# Mutating a minibinder against PrsA

The target is the PpiC domain of the foldase protein PrsA from Clostridium botulinum.

Target sequence: PNTMNVSHILVKTEDEAKKVKKRLDAKEDFAKVAKEVSQDGSKDKGGLLGDISYSDSNLDPTFLKAAIALKEGAISNPVHTQFGYHIIKINS

Starting binder sequence: SEAERELAKLENFIRQAMRIAFGDALKKAMEEAGIEPSDSPEVKADKIEKAINEFAKKYPDDDDIAGPALLTMRNLLSKVREALRQ

This is the structural model for those sequences.
Amino acid sequence: PNTMNVSHILVKTEDEAKKVKKRLDAKEDFAKVAKEVSQDGSKDKGGLLGDISYSDSNLDPTFLKAAIALKEGAISNPVHTQFGYHIIKINS
Amino acid sequence: SEAERELAKLENFIRQAMRIAFGDALKKAMEEAGIEPSDSPEVKADKIEKAINEFAKKYPDDDDIAGPALLTMRNLLSKVREALRQ
């Protein structure tokens, strides 16, 4: 397939993102953490963004590059964009 | 034109915000504004301003992420309008 299914958590600061990563590395449920802390509108859907093309030219290139680098099921380190810090998960 | 270049910057910021920061709320506001490809830069700016104002109603002014994003969108819109005056 030429798409990946992506979730993320958006927070304002790097320290907040590192705390999120630690919770997820400790195996807390991604969707639960997203609903608790994410500032993105996707928080109500557990952070789910949906299917994203590997060649999406309209997506933030830093976000896209970080997502492409992840294997299925993997969760990124903090990714900085103009909106804050993202923790990205590839669902499939 | 300069107005078209500034408008493209505003539209790009909004696309990013819709995808990875504000999800459906900003997307819905933009869809309801009814921007058409044939709209002049001034008409597009008017419709985008309407969308920004509708979106702003869903967030407090001091929201850590929405506040700065709203400021950015309004500053970019101001540059579009300045370019249109020239």

All structures and binding changes here are computed predictions, not measurements.

## A17R, A21I and D63P

With A17R, A21I and D63P, computed binding goes down sharply from the starting design, our first incumbent. Binder Ala17 and Ala21 originally rest against target Phe83, whereas the mutant cannot be placed reliably. Crowding is plausible, but no single mutation can be blamed.

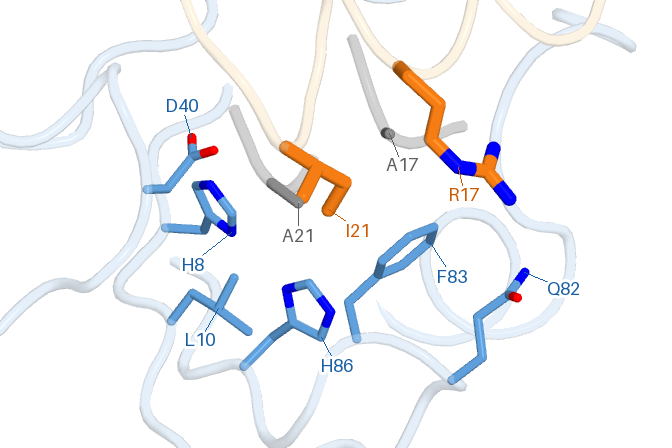
A21I and A17R, old side chains gray and new orange, with target residues including Asp40 and Phe83 in blue. Here and below, any dashes link polar atoms that lie close in one sampled model; the text goes by what most predictions agree on, which may be fewer bonds.

## A17F and R19Y

Pairing A17F with R19Y gives a far poorer predicted binder, with no convincing bound arrangement. A ring may not fit where binder Ala17 meets target Phe83, and tyrosine lacks the charge that pairs binder Arg19 with target Asp56.

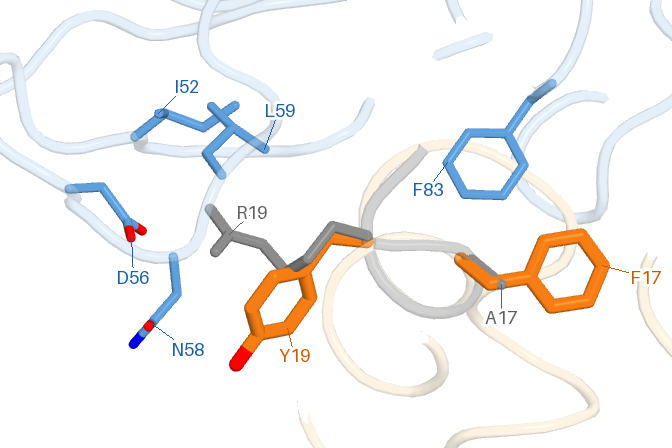
R19Y and A17F with target Asp56, Leu59 and Phe83.

## N12S

N12S leaves predicted affinity about level. Neither side chain holds a lasting contact with the target, and although nearby hydrogen bonds rearrange, the incumbent stays.

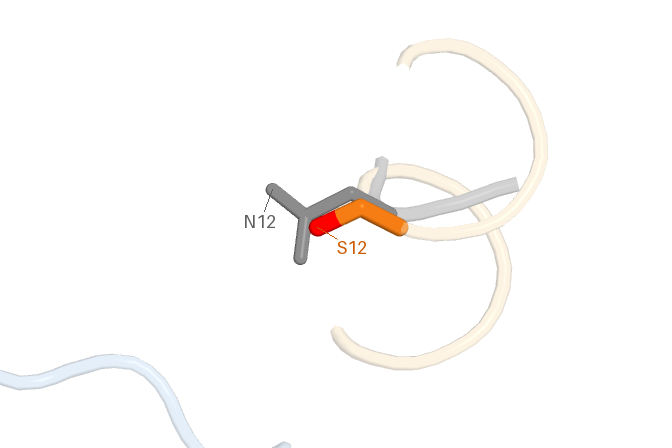
N12S, with no target residue close enough to show.

## F13Y, L70I and E82K

The F13Y, L70I and E82K mutant roughly ties in silico and is set aside. Binder Tyr13 lies against target Gln82 and Phe83 as phenylalanine does, suggesting that either ring serves. The other positions do not engage the target.

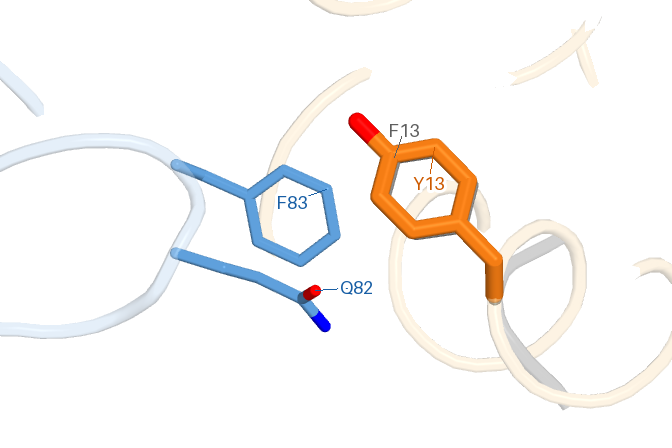
F13Y beside target Gln82 and Phe83.

## L70I

Alone, L70I makes little difference to computed binding and is not kept. This position in the binder's fourth helix has no steady target contact with either side chain.

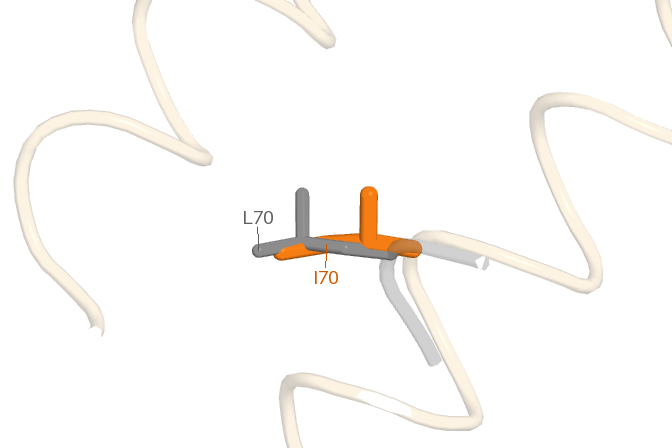
L70I, with no target residue nearby.

## N12S, I35V and F55L

Predicted affinity rises with N12S, I35V and F55L, and this mutant becomes the incumbent. The positions lie in helix 1, a loop and helix 3, none in sustained contact with the target. Elsewhere, binder Arg15 gains a hydrogen bond to target Asn58, binder Gln16 trades bonds to the target backbone for one to target Gln82, and binder Ile20 reaches target His8. N12S alone produces similar hydrogen bonds without benefit, so the contacts do not fully explain the gain.

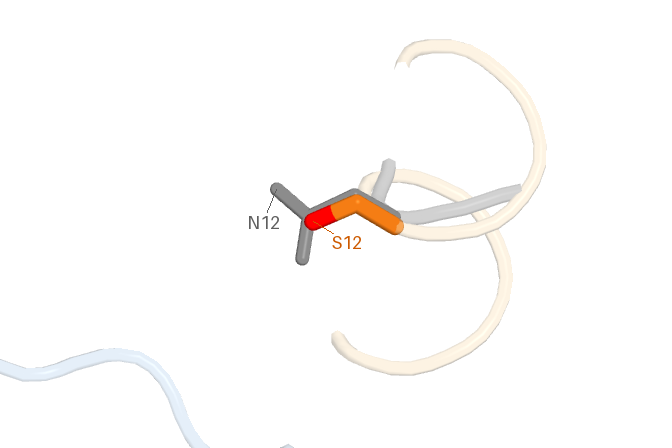
N12S, shown without any neighbouring target residue.

## F13T

F13T is expected to hurt badly. Threonine at this helix 1 position still touches target Phe83 but loses target Gln82. Since tyrosine is tolerated, the site probably needs the broad surface of a large aromatic ring.

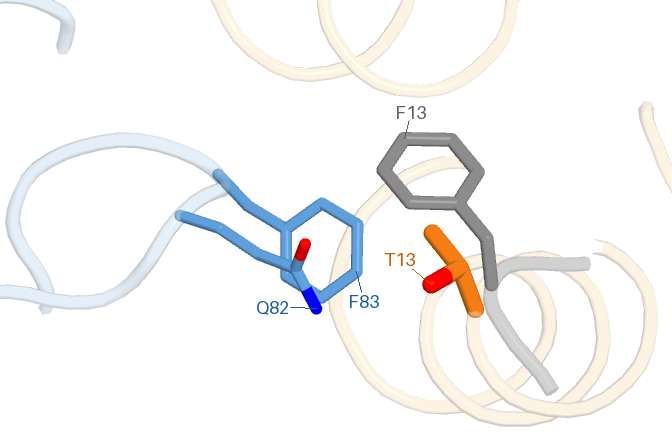
F13T with target Gln82 and Phe83.

## A21G and I65V

Together, A21G and I65V underperform severely in silico, yielding no trustworthy complex. Binder Ala21 loses the methyl group that meets target Phe83, and binder Ile65, a loop residue lying against target Leu10, Val11, Lys12 and Gln39, is shortened. Lost packing at either site, or glycine loosening the helix, could be responsible.

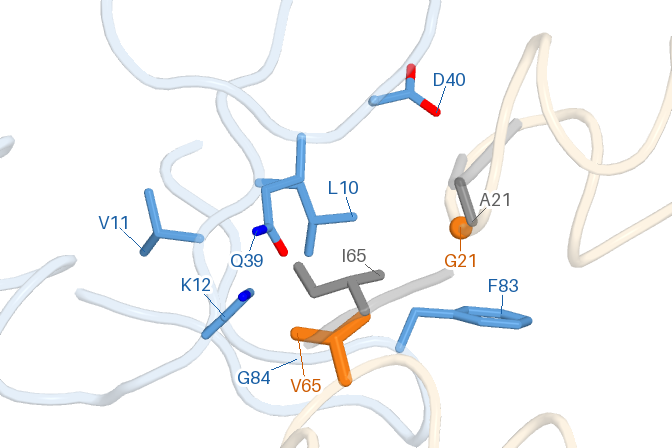
I65V and A21G with target Leu10, Lys12, Gln39 and Phe83.

## F13H, Q16N and R19T

Computed binding drops steeply with F13H, Q16N and R19T. Binder positions 13 and 16 both let go of target Gln82, position 16 also leaves target Phe83, and the salt bridge to target Asp56 disappears. The smaller side chains seem to lack reach, though their effects cannot be separated.

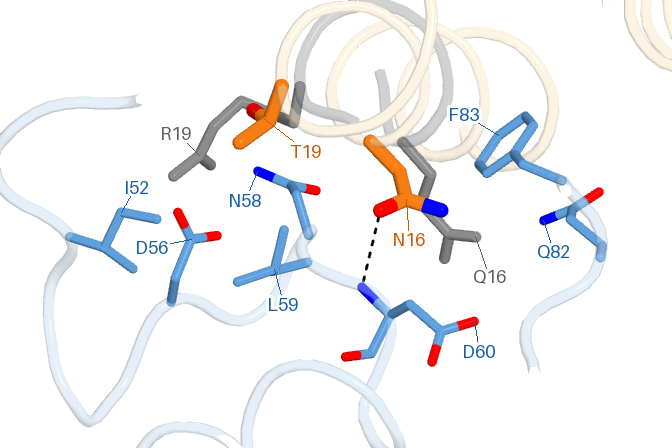
Q16N and R19T with target Asp56, Leu59, Asp60 and Gln82.

## A21K

A21K alone makes a much poorer predicted binder, whose position on the target is uncertain. Binder Ala21 touches target Phe83 while its backbone hydrogen-bonds to target Asp40. So close an approach probably leaves little room for a long, charged side chain.

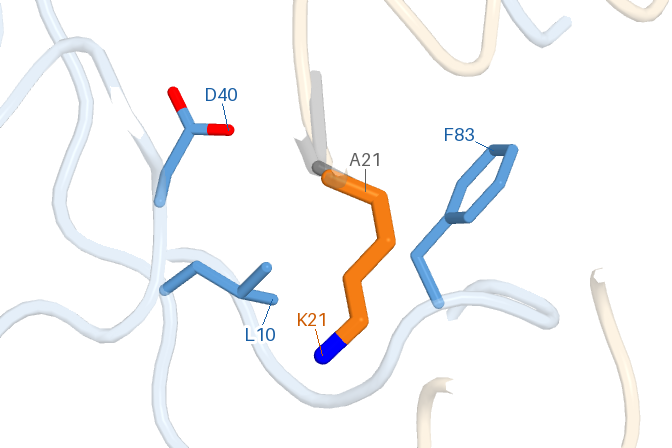
A21K with target Leu10, Asp40 and Phe83.

## D61P and L70I

D61P with L70I slightly outperforms the incumbent in silico, and both are carried forward. Neither residue contacts the target steadily, but the backbone of binder Gly23 gains a hydrogen bond to target Asp40. Proline may stiffen its loop; L70I alone is neutral in the starting design, but could contribute here.

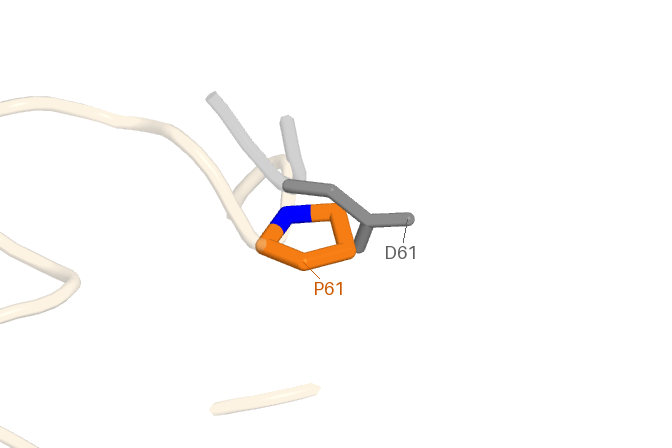
D61P, with no target residue in range.

## F13I, R15N and I65Y

Predicted affinity falls a long way with F13I, R15N and I65Y. Binder Ile13 only grazes target Gln82 and leaves target Phe83, while binder Asn15 loses the hydrogen bond to target Asn58. Binder Tyr65 adds hydrogen bonds to target Lys12 and Glu16 but gives up target Leu10. The new polar contacts apparently cannot offset the losses.

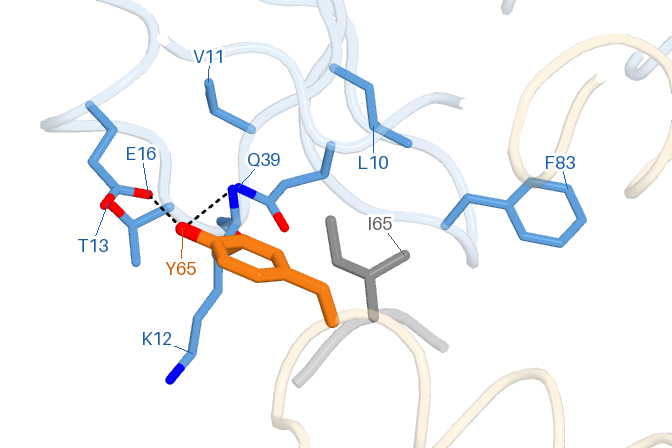
I65Y with target Leu10, Lys12, Glu16 and Gln39.

## A21L and L71K

A21L with L71K is expected to hurt. Binder Leu21 keeps alanine's contacts and adds a backbone bond to target Gly41, but binder Phe22 and Gly23 lose their backbone bonds to target Asp40. Leucine may displace the end of helix 1, although binder Lys71, off the interface, could also disturb the fold.

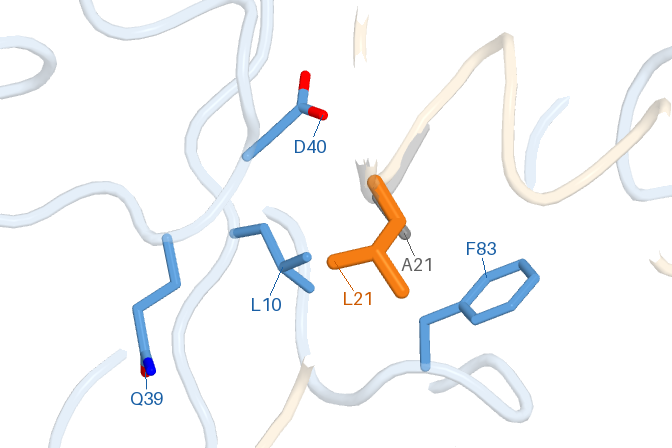
A21L with target Leu10, Gln39, Asp40 and Phe83.

## I65S

I65S sends computed binding far down. Serine retains target Lys12 but loses target Leu10, Val11 and Gln39, and binder Asp24 loses its salt bridge to target Lys45. This loop position appears to need hydrophobic bulk that a small polar residue cannot supply.

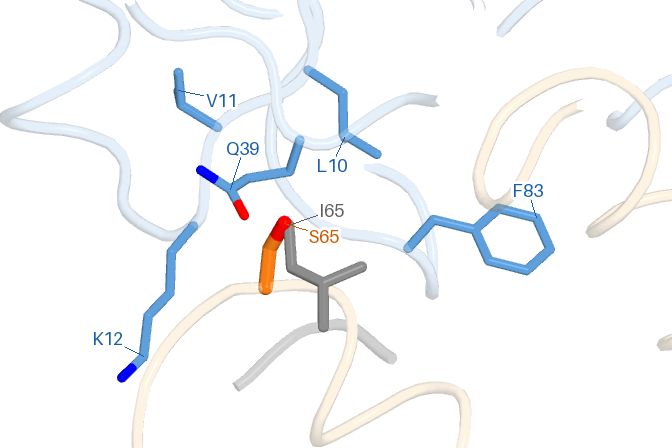
I65S with target Leu10, Val11, Lys12 and Gln39.

## A17G, R19K and A21L

The A17G, R19K and A21L mutant underperforms heavily in silico. Binder Lys19 preserves the salt bridge to target Asp56, but binder Gly17 scarcely reaches target Phe83. As in the previous A21L mutant, binder Phe22 and Gly23 release target Asp40, making positions 17 and 21 the likelier causes.

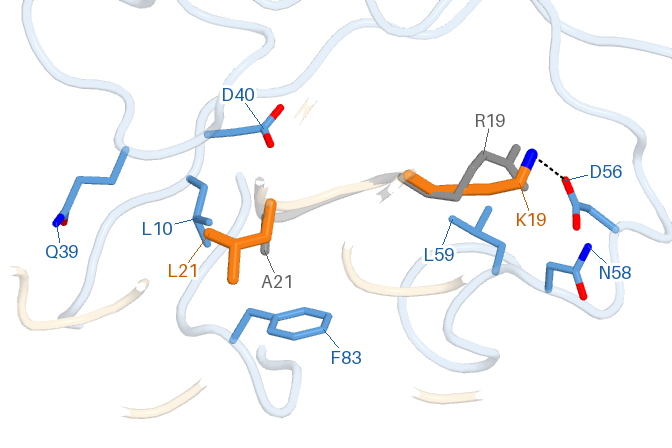
A21L and R19K with target Asp40, Asp56, Leu59 and Phe83.

## R19K and I20L

Predicted affinity holds about steady with R19K and I20L, so the incumbent remains. Lysine keeps arginine's contacts with target Asp56 and Leu59, while binder Leu20 exchanges target His8 for Leu59. Both mutations conserve side-chain chemistry, which may explain the tie.

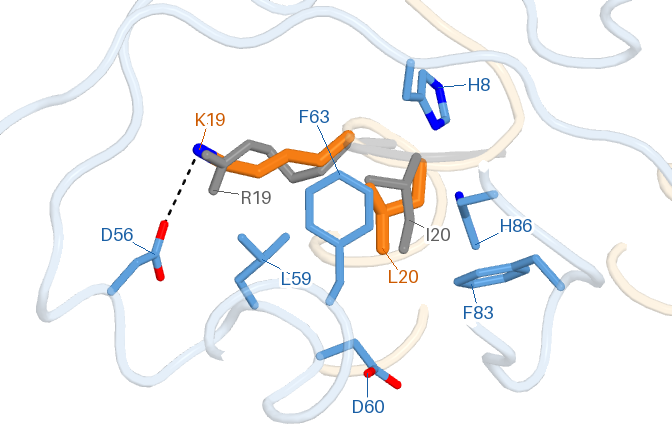
I20L and R19K with target His8, Asp56, Leu59 and Phe63.

## R19I and I20L

R19I with I20L also leaves computed binding essentially unchanged and is not adopted. Binder Ile19 forfeits the salt bridge to target Asp56 yet still leans on target Leu59. The charge pair therefore seems dispensable, at least alongside I20L.

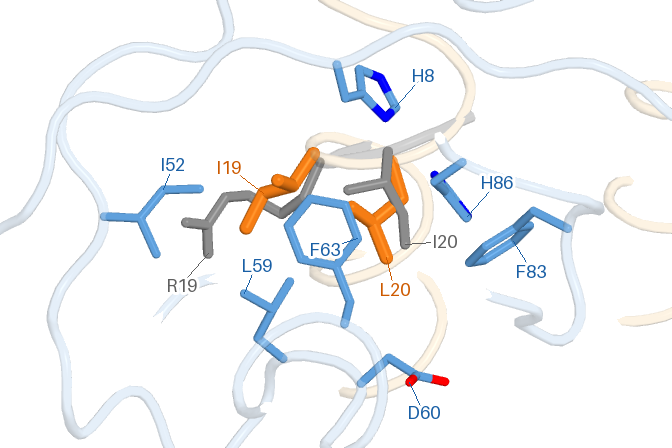
I20L and R19I with target Ile52, Leu59, Phe63 and Phe83.

## I20L

By itself, I20L is expected to help slightly, and it is kept. Leucine swaps target His8 for Leu59 while staying against target Phe63, Phe83 and His86, and binder Ala21 gains a backbone bond to target Gly41. Its shape may suit this largely hydrophobic patch a little better, though the same contacts bring no net gain when binder Arg19 is also replaced.

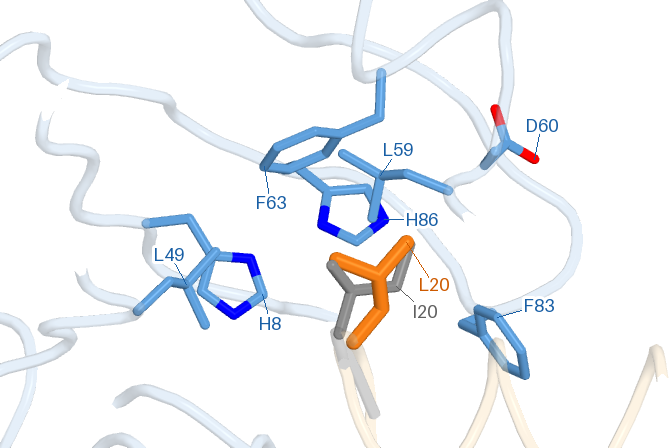
I20L with target His8, Leu59, Phe63, Phe83 and His86.

## The final design and what the target wants

The best design carries N12S, I20L, I35V, F55L, D61P and L70I. It is a far better predicted binder than the starting design, with a confidently modelled interface.

Final binder sequence: SEAERELAKLESFIRQAMRLAFGDALKKAMEEAGVEPSDSPEVKADKIEKAINELAKKYPPDDDIAGPAILTMRNLLSKVREALRQ

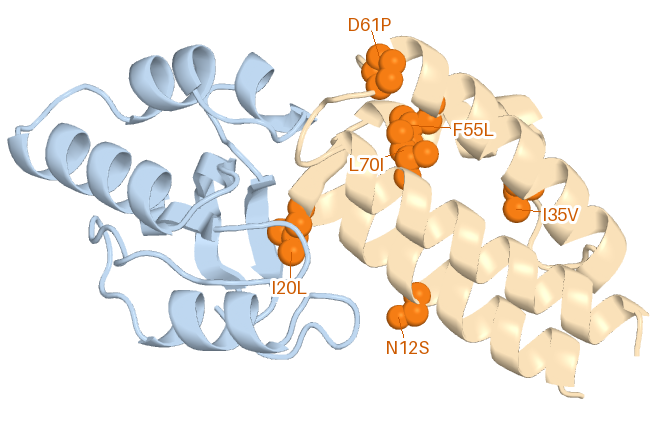
The final complex, with the target pale blue, the binder pale orange and mutated side chains as orange spheres.

The predictions favor a binder whose first helix fits closely around target Phe83. That means a large aromatic ring at binder position 13, an aliphatic residue at 20, with leucine marginally ahead, and alanine at 17 and 21. Alanine at 21 seems to let the binder backbone from 21 to 23 bond to target Asp40. Binder Gln16, bonded to target Gln82, looks worth retaining, although positions 16 and 17 are only tested alongside other mutations. Binder position 19 is more forgiving, accepting lysine or isoleucine next to Leu20.

Outside that helix, the predictions favor isoleucine at binder position 65, against target Leu10, Val11, Lys12 and Gln39. They disfavor small polar residues at binder positions 13 and 65, and every tested mutant that puts glycine or a bulkier residue at 17 or 21. Most retained mutations make no steady target contact, so the supporting scaffold also appears to matter for predicted affinity.